# Side-chain swaps in a minibinder against PilM

The target is PilM, a type IV pilus biogenesis protein from Pseudomonas.

Target sequence: MNFTWLLAFLALTGSASLFYLQDNAEQTQARADVSAIAYNLLTYRNALAEYAHANPTVTGAPADSVLPLPTWYRKLPNVSGYVNAGQSFTYYPTPPNGLVSKMVDLTQSQAIGTVVASTLQSPISGNMGVVVPQAIPNGSALAYQ

Starting binder sequence: SEEEKRLKIRLAILEFRMSIMEGQIKELEKQGGEEAERQIKKIEKVYARLEKQAENVKQKLAQ

Every structure and binding outcome here is a computed prediction, and none has been measured.

## The binder's first helix and the target patch around D33

Trial 1. What does R10H, in the binder's first helix, do to the starting design?

Prediction: The modelled chance of binding stays about the same. Arginine forms a salt bridge with target D33, which histidine only grazes, so the bridge seems dispensable here. The start remains the working design, which changes only when a variant beats it.

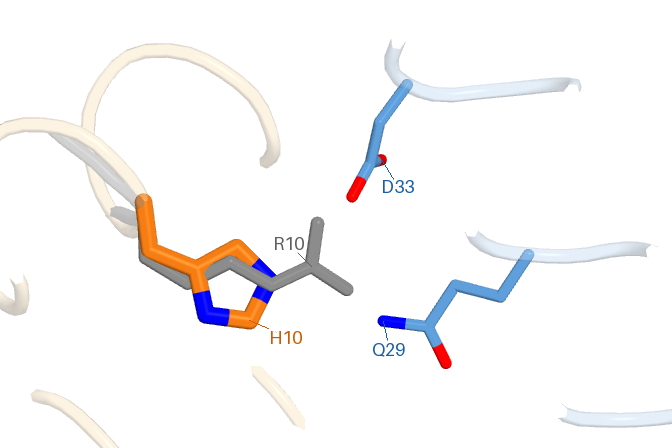
R10H near target Q29 and D33, with the old binder overlaid on the new pose, the old side chain gray, the new one orange and target residues blue. These views use one predicted model apiece and draw its polar contacts as dashes; the discussion ignores those that don't recur across predictions.

Trial 2. What follows from F16N, midway along the same helix?

Prediction: By the model, binding is about as likely as before. Phenylalanine rests against target A36, N40, W72 and Y73. In a shifted pose, asparagine instead meets target R74 and hydrogen-bonds to its backbone, perhaps offsetting the lost ring.

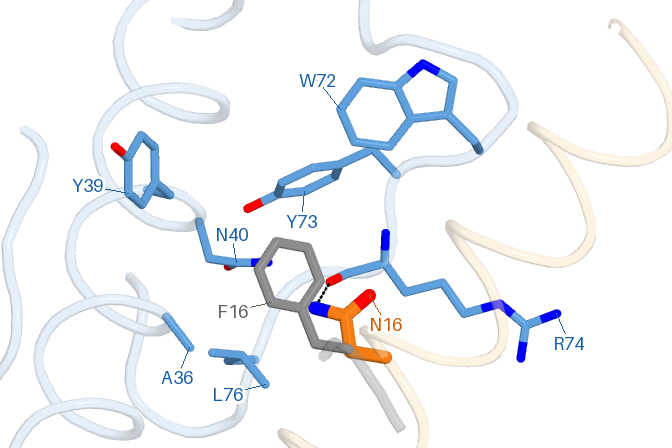
F16N among target A36, N40, W72, Y73 and R74.

Trial 3. How does A12S/F16L, a pair one turn apart, fare?

Prediction: It makes little difference to the model. Serine keeps alanine's contact with target P77. Leucine retains target A36 and N40 and trades W72 and Y73 for L76, suggesting that binder position 16 need not be aromatic.

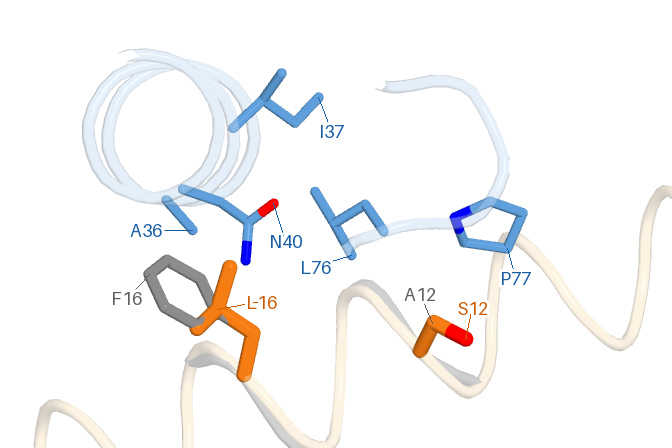
A12S/F16L near target A36, N40, L76 and P77, with the old binder overlaid on the new pose.

Trial 4. What about the neighbouring swaps A12L/I13V?

Prediction: This variant is less likely to bind, by the model. In the working design, A12 touches target P77 and I13 nestles among target D33, I37 and L76. The variant cannot be placed reliably, so its contacts are unknown, and neither swap can be blamed alone.

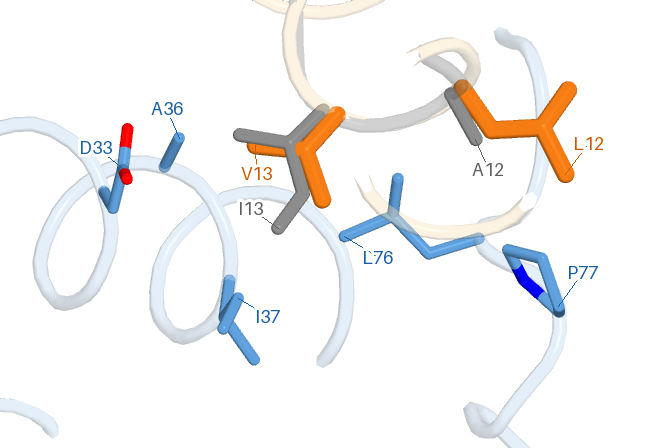
A12L/I13V laid onto the earlier design's pose, beside target D33, I37, L76 and P77.

Trial 5. What comes of R10Q/A54V, with one swap in each helix?

Prediction: The computed likelihood of binding holds level. Glutamine gives up the salt bridge to target D33, again at no evident cost. The binder moves, but its position 54 makes no lasting contact as either alanine or valine.

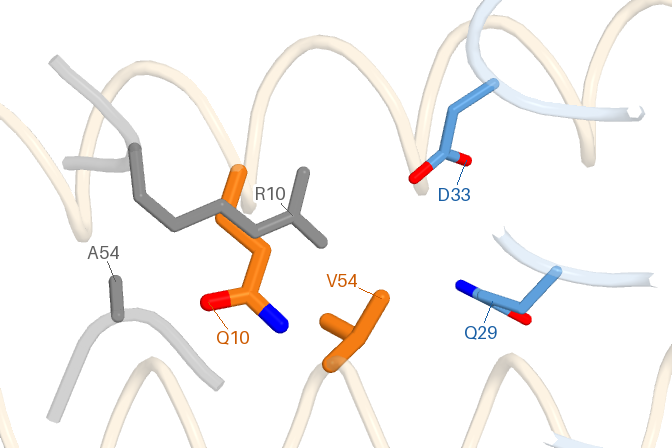
R10Q/A54V, shown with target Q29 and D33.

## Along the target loop from W72 to P77

Trial 6. How does I20V/M21N, further along the first helix, compare?

Prediction: The model finds it more likely to bind, and it becomes the working design. Valine keeps isoleucine's contact with target W72 and adds Y39, while neither residue at binder position 21 engages the target steadily. As the binder resettles, its E15 gains a salt bridge to target R74, its S19 hydrogen-bonds to the backbone of target W72, and its Q53 loses a hydrogen bond to target Q29. The smaller valine may let the helix approach the loop, but the swaps are not tested separately.

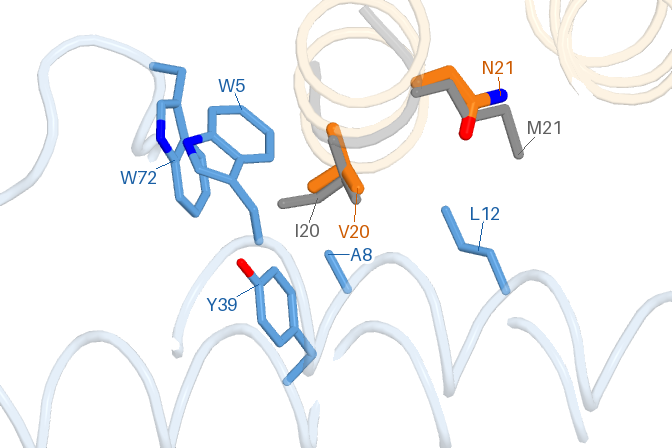
I20V/M21N near target Y39 and W72, with the old binder overlaid on the new pose.

Trial 7. What does I9L do, early in the first helix?

Prediction: Binding becomes more likely by the model, and L9 is carried forward. In the working design, isoleucine only skims target P77 and N78, whereas leucine settles against P77. Branching further from the backbone may fit the proline ring better. The accompanying movement breaks the salt bridge from binder E15 to target R74, so that bridge appears unnecessary.

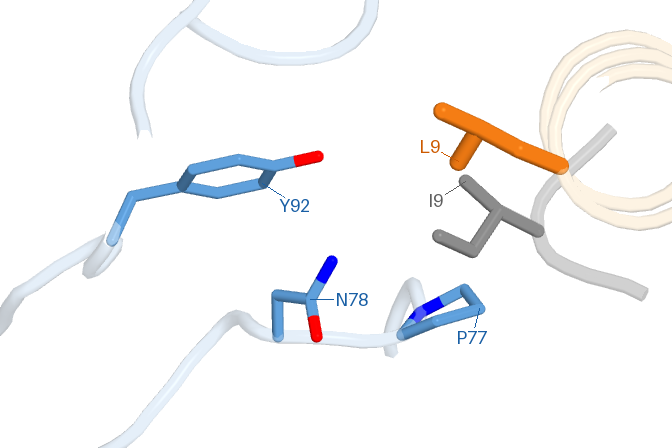
I9L beside target P77, N78 and Y92.

## The centre of the interface and its edges

Trial 8. What is the effect of Q24L/R49M, which adds a hydrophobic residue to each helix?

Prediction: The modelled prospects are essentially unchanged. Binder position 24 exchanges a glancing contact with target A11 for equally faint ones with L7 and L10, and methionine loses arginine's light touch on target Y20. Binder F16 reaches target A36 in the altered pose, but neither new side chain finds much to cover.

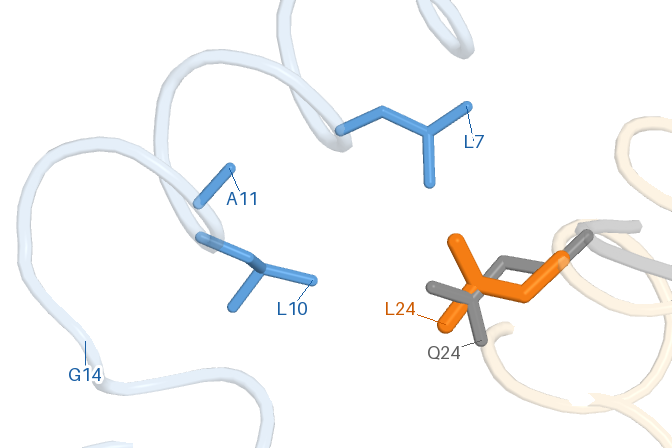
Q24L near target L7, L10 and A11.

Trial 9. What happens with I13Q, which puts an amide on the first helix?

Prediction: The variant is far less likely to bind, by the model. Isoleucine fits against target D33, I37 and L76, while the glutamine variant has no dependable placement. Probably a polar amide is costly to bury against the hydrophobic I37 and L76 of the target.

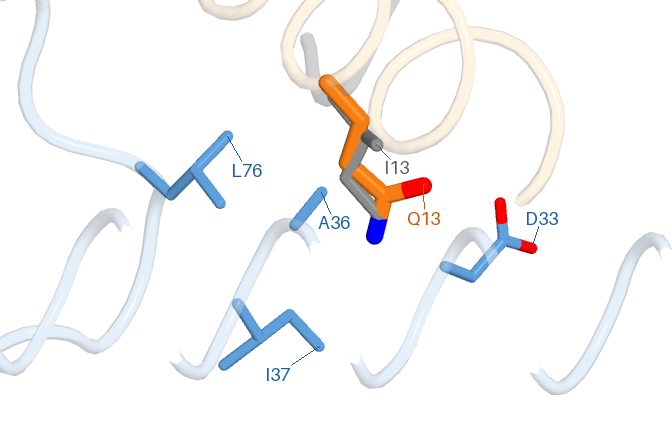
I13Q with target D33, A36, I37 and L76.

Trial 10. How does the design respond to R49W in the second helix?

Prediction: The model rates it about equally likely to bind. Arginine just brushes target Y20, whereas tryptophan lies against target F19 and D23. The repositioned binder also hydrogen-bonds through Q24 to the backbone of target F9 and brings K45 to target Y20, though its R10 no longer leans on target Q29. New contacts evidently need not improve a design.

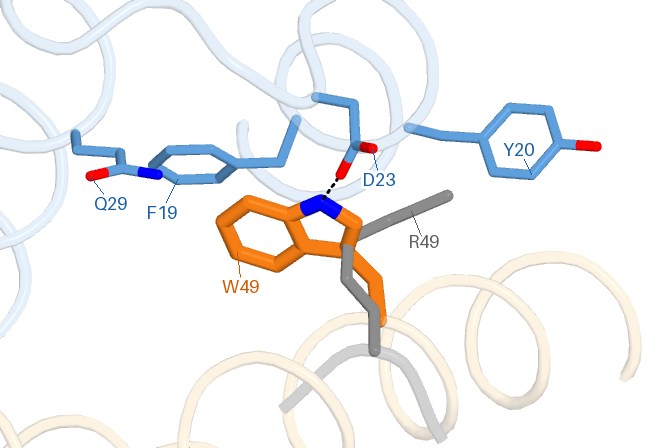
R49W near target F19, Y20 and D23.

Trial 11. What results from S19G, which removes a side chain from the first helix?

Prediction: By the model, binding is less likely. Serine hydrogen-bonds to the backbone of target W72 and touches R74, while glycine hardly reaches W72. The binder slips, and its F16 also loses target R74. The missing hydrogen bond is a plausible cause, and glycine may loosen the helix too.

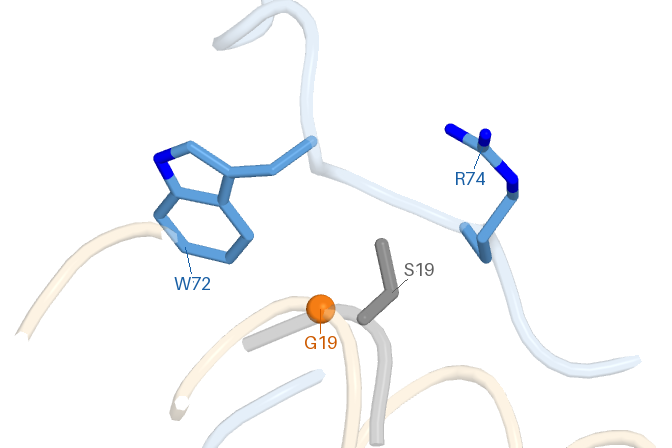
S19G beside target W72 and R74.

Trial 12. Where does I13L/S19M, both in the first helix, leave the design?

Prediction: It is far less likely to bind, according to the model. Leucine keeps target I37 and L76 but loses D33. Methionine meets target W72 without serine's hydrogen bond or its contact with R74. In the changed pose, binder R10 parts from target Q29 and binder F16 from target W72. Both positions are sensitive in single swaps, so either could contribute.

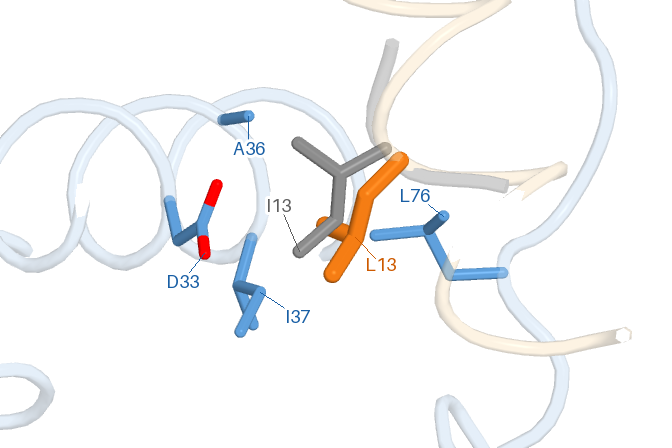
I13L among target D33, A36, I37 and L76.

Trial 13. What do the larger first-helix side chains of A12K/Q24F bring?

Prediction: Binding is about as likely as before, by the model, although the pose changes. Lysine contacts target P77 as alanine does, suggesting spare room there. Phenylalanine replaces glutamine's faint contact at target A11 with a fuller one at A8, to no evident benefit.

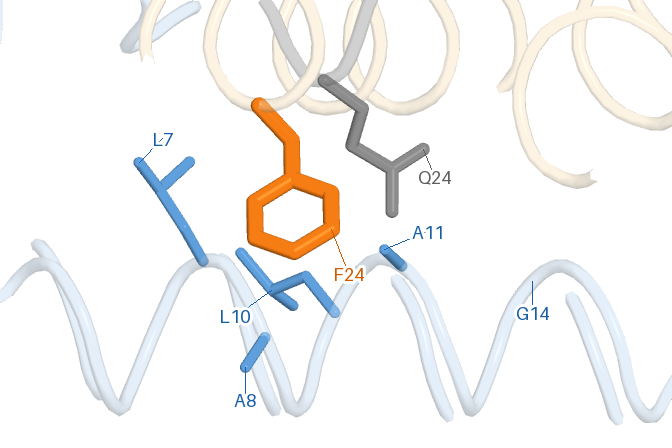
Q24F near target L7, A8, L10 and A11.

## Around target W72 and the target's N-terminal helix

Trial 14. How does R10Q/V20I, which restores the first helix's original residue 20, perform?

Prediction: The model judges it less likely to bind. Glutamine loses arginine's hydrogen bond to target Q29 and salt bridge to D33. Isoleucine keeps target W72 and adds T13 and S15, but the displaced binder loses contacts from its F16 to target Y73 and its R17 to target A36. R10Q is tolerated in trial 5, which casts suspicion on V20I, though arginine may matter more in this working design.

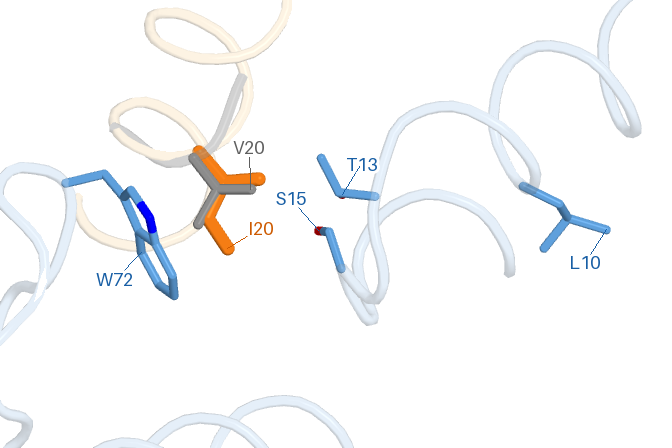
V20I beside target T13, S15 and W72.

Trial 15. What about V20Q/G23L, on successive turns of that helix?

Prediction: The computed likelihood of binding falls. Glutamine only grazes target W72, where valine sits snugly, and leucine takes up contact with that ring. The binder moves, its S19 loses the hydrogen bond to target W72, and its F16 and S19 both leave target R74. Polarity at binder position 20 or bulk at 23 could be responsible.

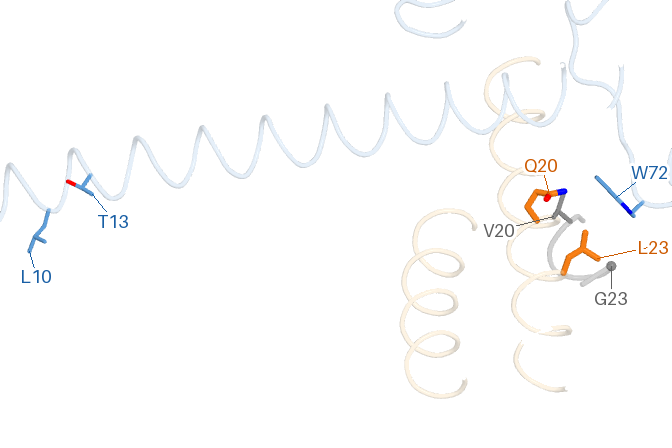
V20Q/G23L near target L10, T13 and W72.

Trial 16. What does Q31E do at the far end of the first helix?

Prediction: The model sees no appreciable change, and the swap is not kept. Neither glutamine nor glutamate holds a contact with the target, so the charge probably faces solvent.

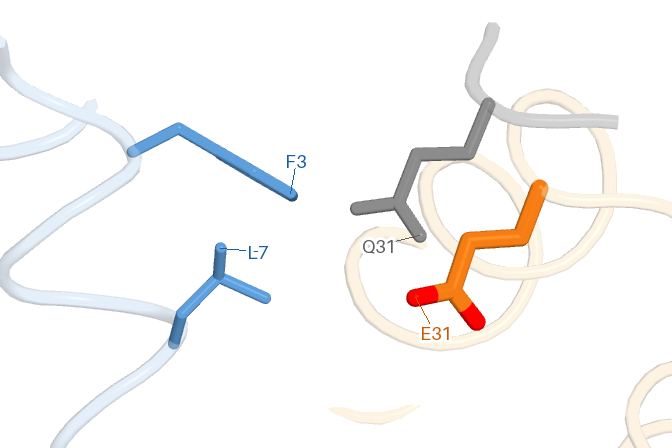
Q31E, shown with target F3 and L7.

Trial 17. And G23A/Q31E, which pairs that swap with one about two turns earlier?

Prediction: This pair is more likely to bind, by the model, and both swaps enter the working design. In an adjusted pose, alanine rests on target W72, where glycine makes no steady contact, and binder E31 stays unengaged. Since Q31E alone is neutral, G23A probably supplies the gain. Its methyl group may meet the ring and steady the helix without leucine's bulk.

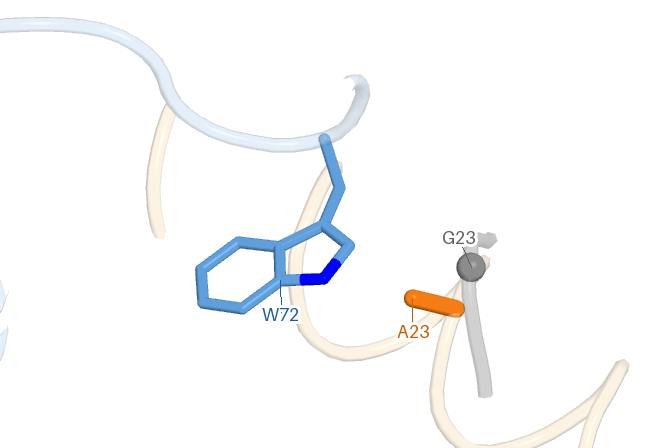
G23A beside target W72.

Trial 18. What follows from R17L, in the middle of the first helix?

Prediction: By the model, the design is more likely to bind, and L17 is kept. Arginine lies against target A36, while leucine meets target Y20, and the binder resettles so that its I13 covers target A36. A hydrophobic side chain plausibly suits the tyrosine ring and avoids holding a charge in the interface.

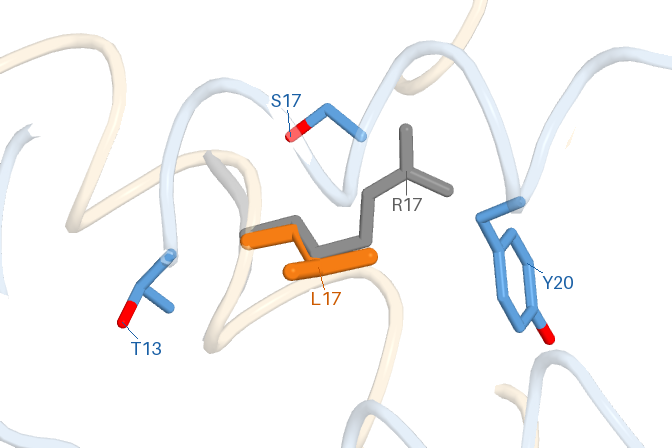
R17L near target T13, S17 and Y20, with the old binder overlaid on the new pose.

## The whole interface

The best design carries I9L/R17L/I20V/M21N/G23A/Q31E. By the model, it is far more likely to bind than the start, and its interface is predicted with confidence.

Final binder sequence: SEEEKRLKLRLAILEFLMSVNEAQIKELEKEGGEEAERQIKKIEKVYARLEKQAENVKQKLAQ

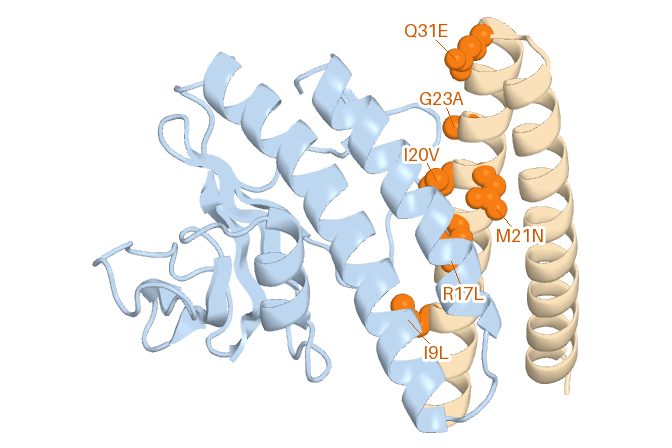
The final complex, with the target pale blue, the binder pale orange and side chains that differ from the start as orange spheres.

Against PilM, the predictions favor a largely hydrophobic helix face running along the target's W72 to P77 loop and the helices beside it. They favor isoleucine at binder position 13, against target Y20, D33, A36 and L76, flanked by binder L9 on target P77 and binder L17 on target Y20. Near target W72 they favor small binder residues: serine at 19 for the backbone hydrogen bond, alanine at 23 and, less certainly, valine at 20.

Binder F16 makes broad contact, though the starting design tolerates its replacement. Binder N21 ends up hydrogen-bonded to target S17, but its own contribution is untested. Swaps at binder positions 24, 31, 49 and 54 show no clear benefit of their own, even where they add contacts.

The predictions argue against glutamine at binder position 13 and glycine at 19. On the weaker evidence of paired swaps, they also discourage reshaping binder I13, or putting larger side chains at 19, 20 or 23, where the helix lies close to target W72.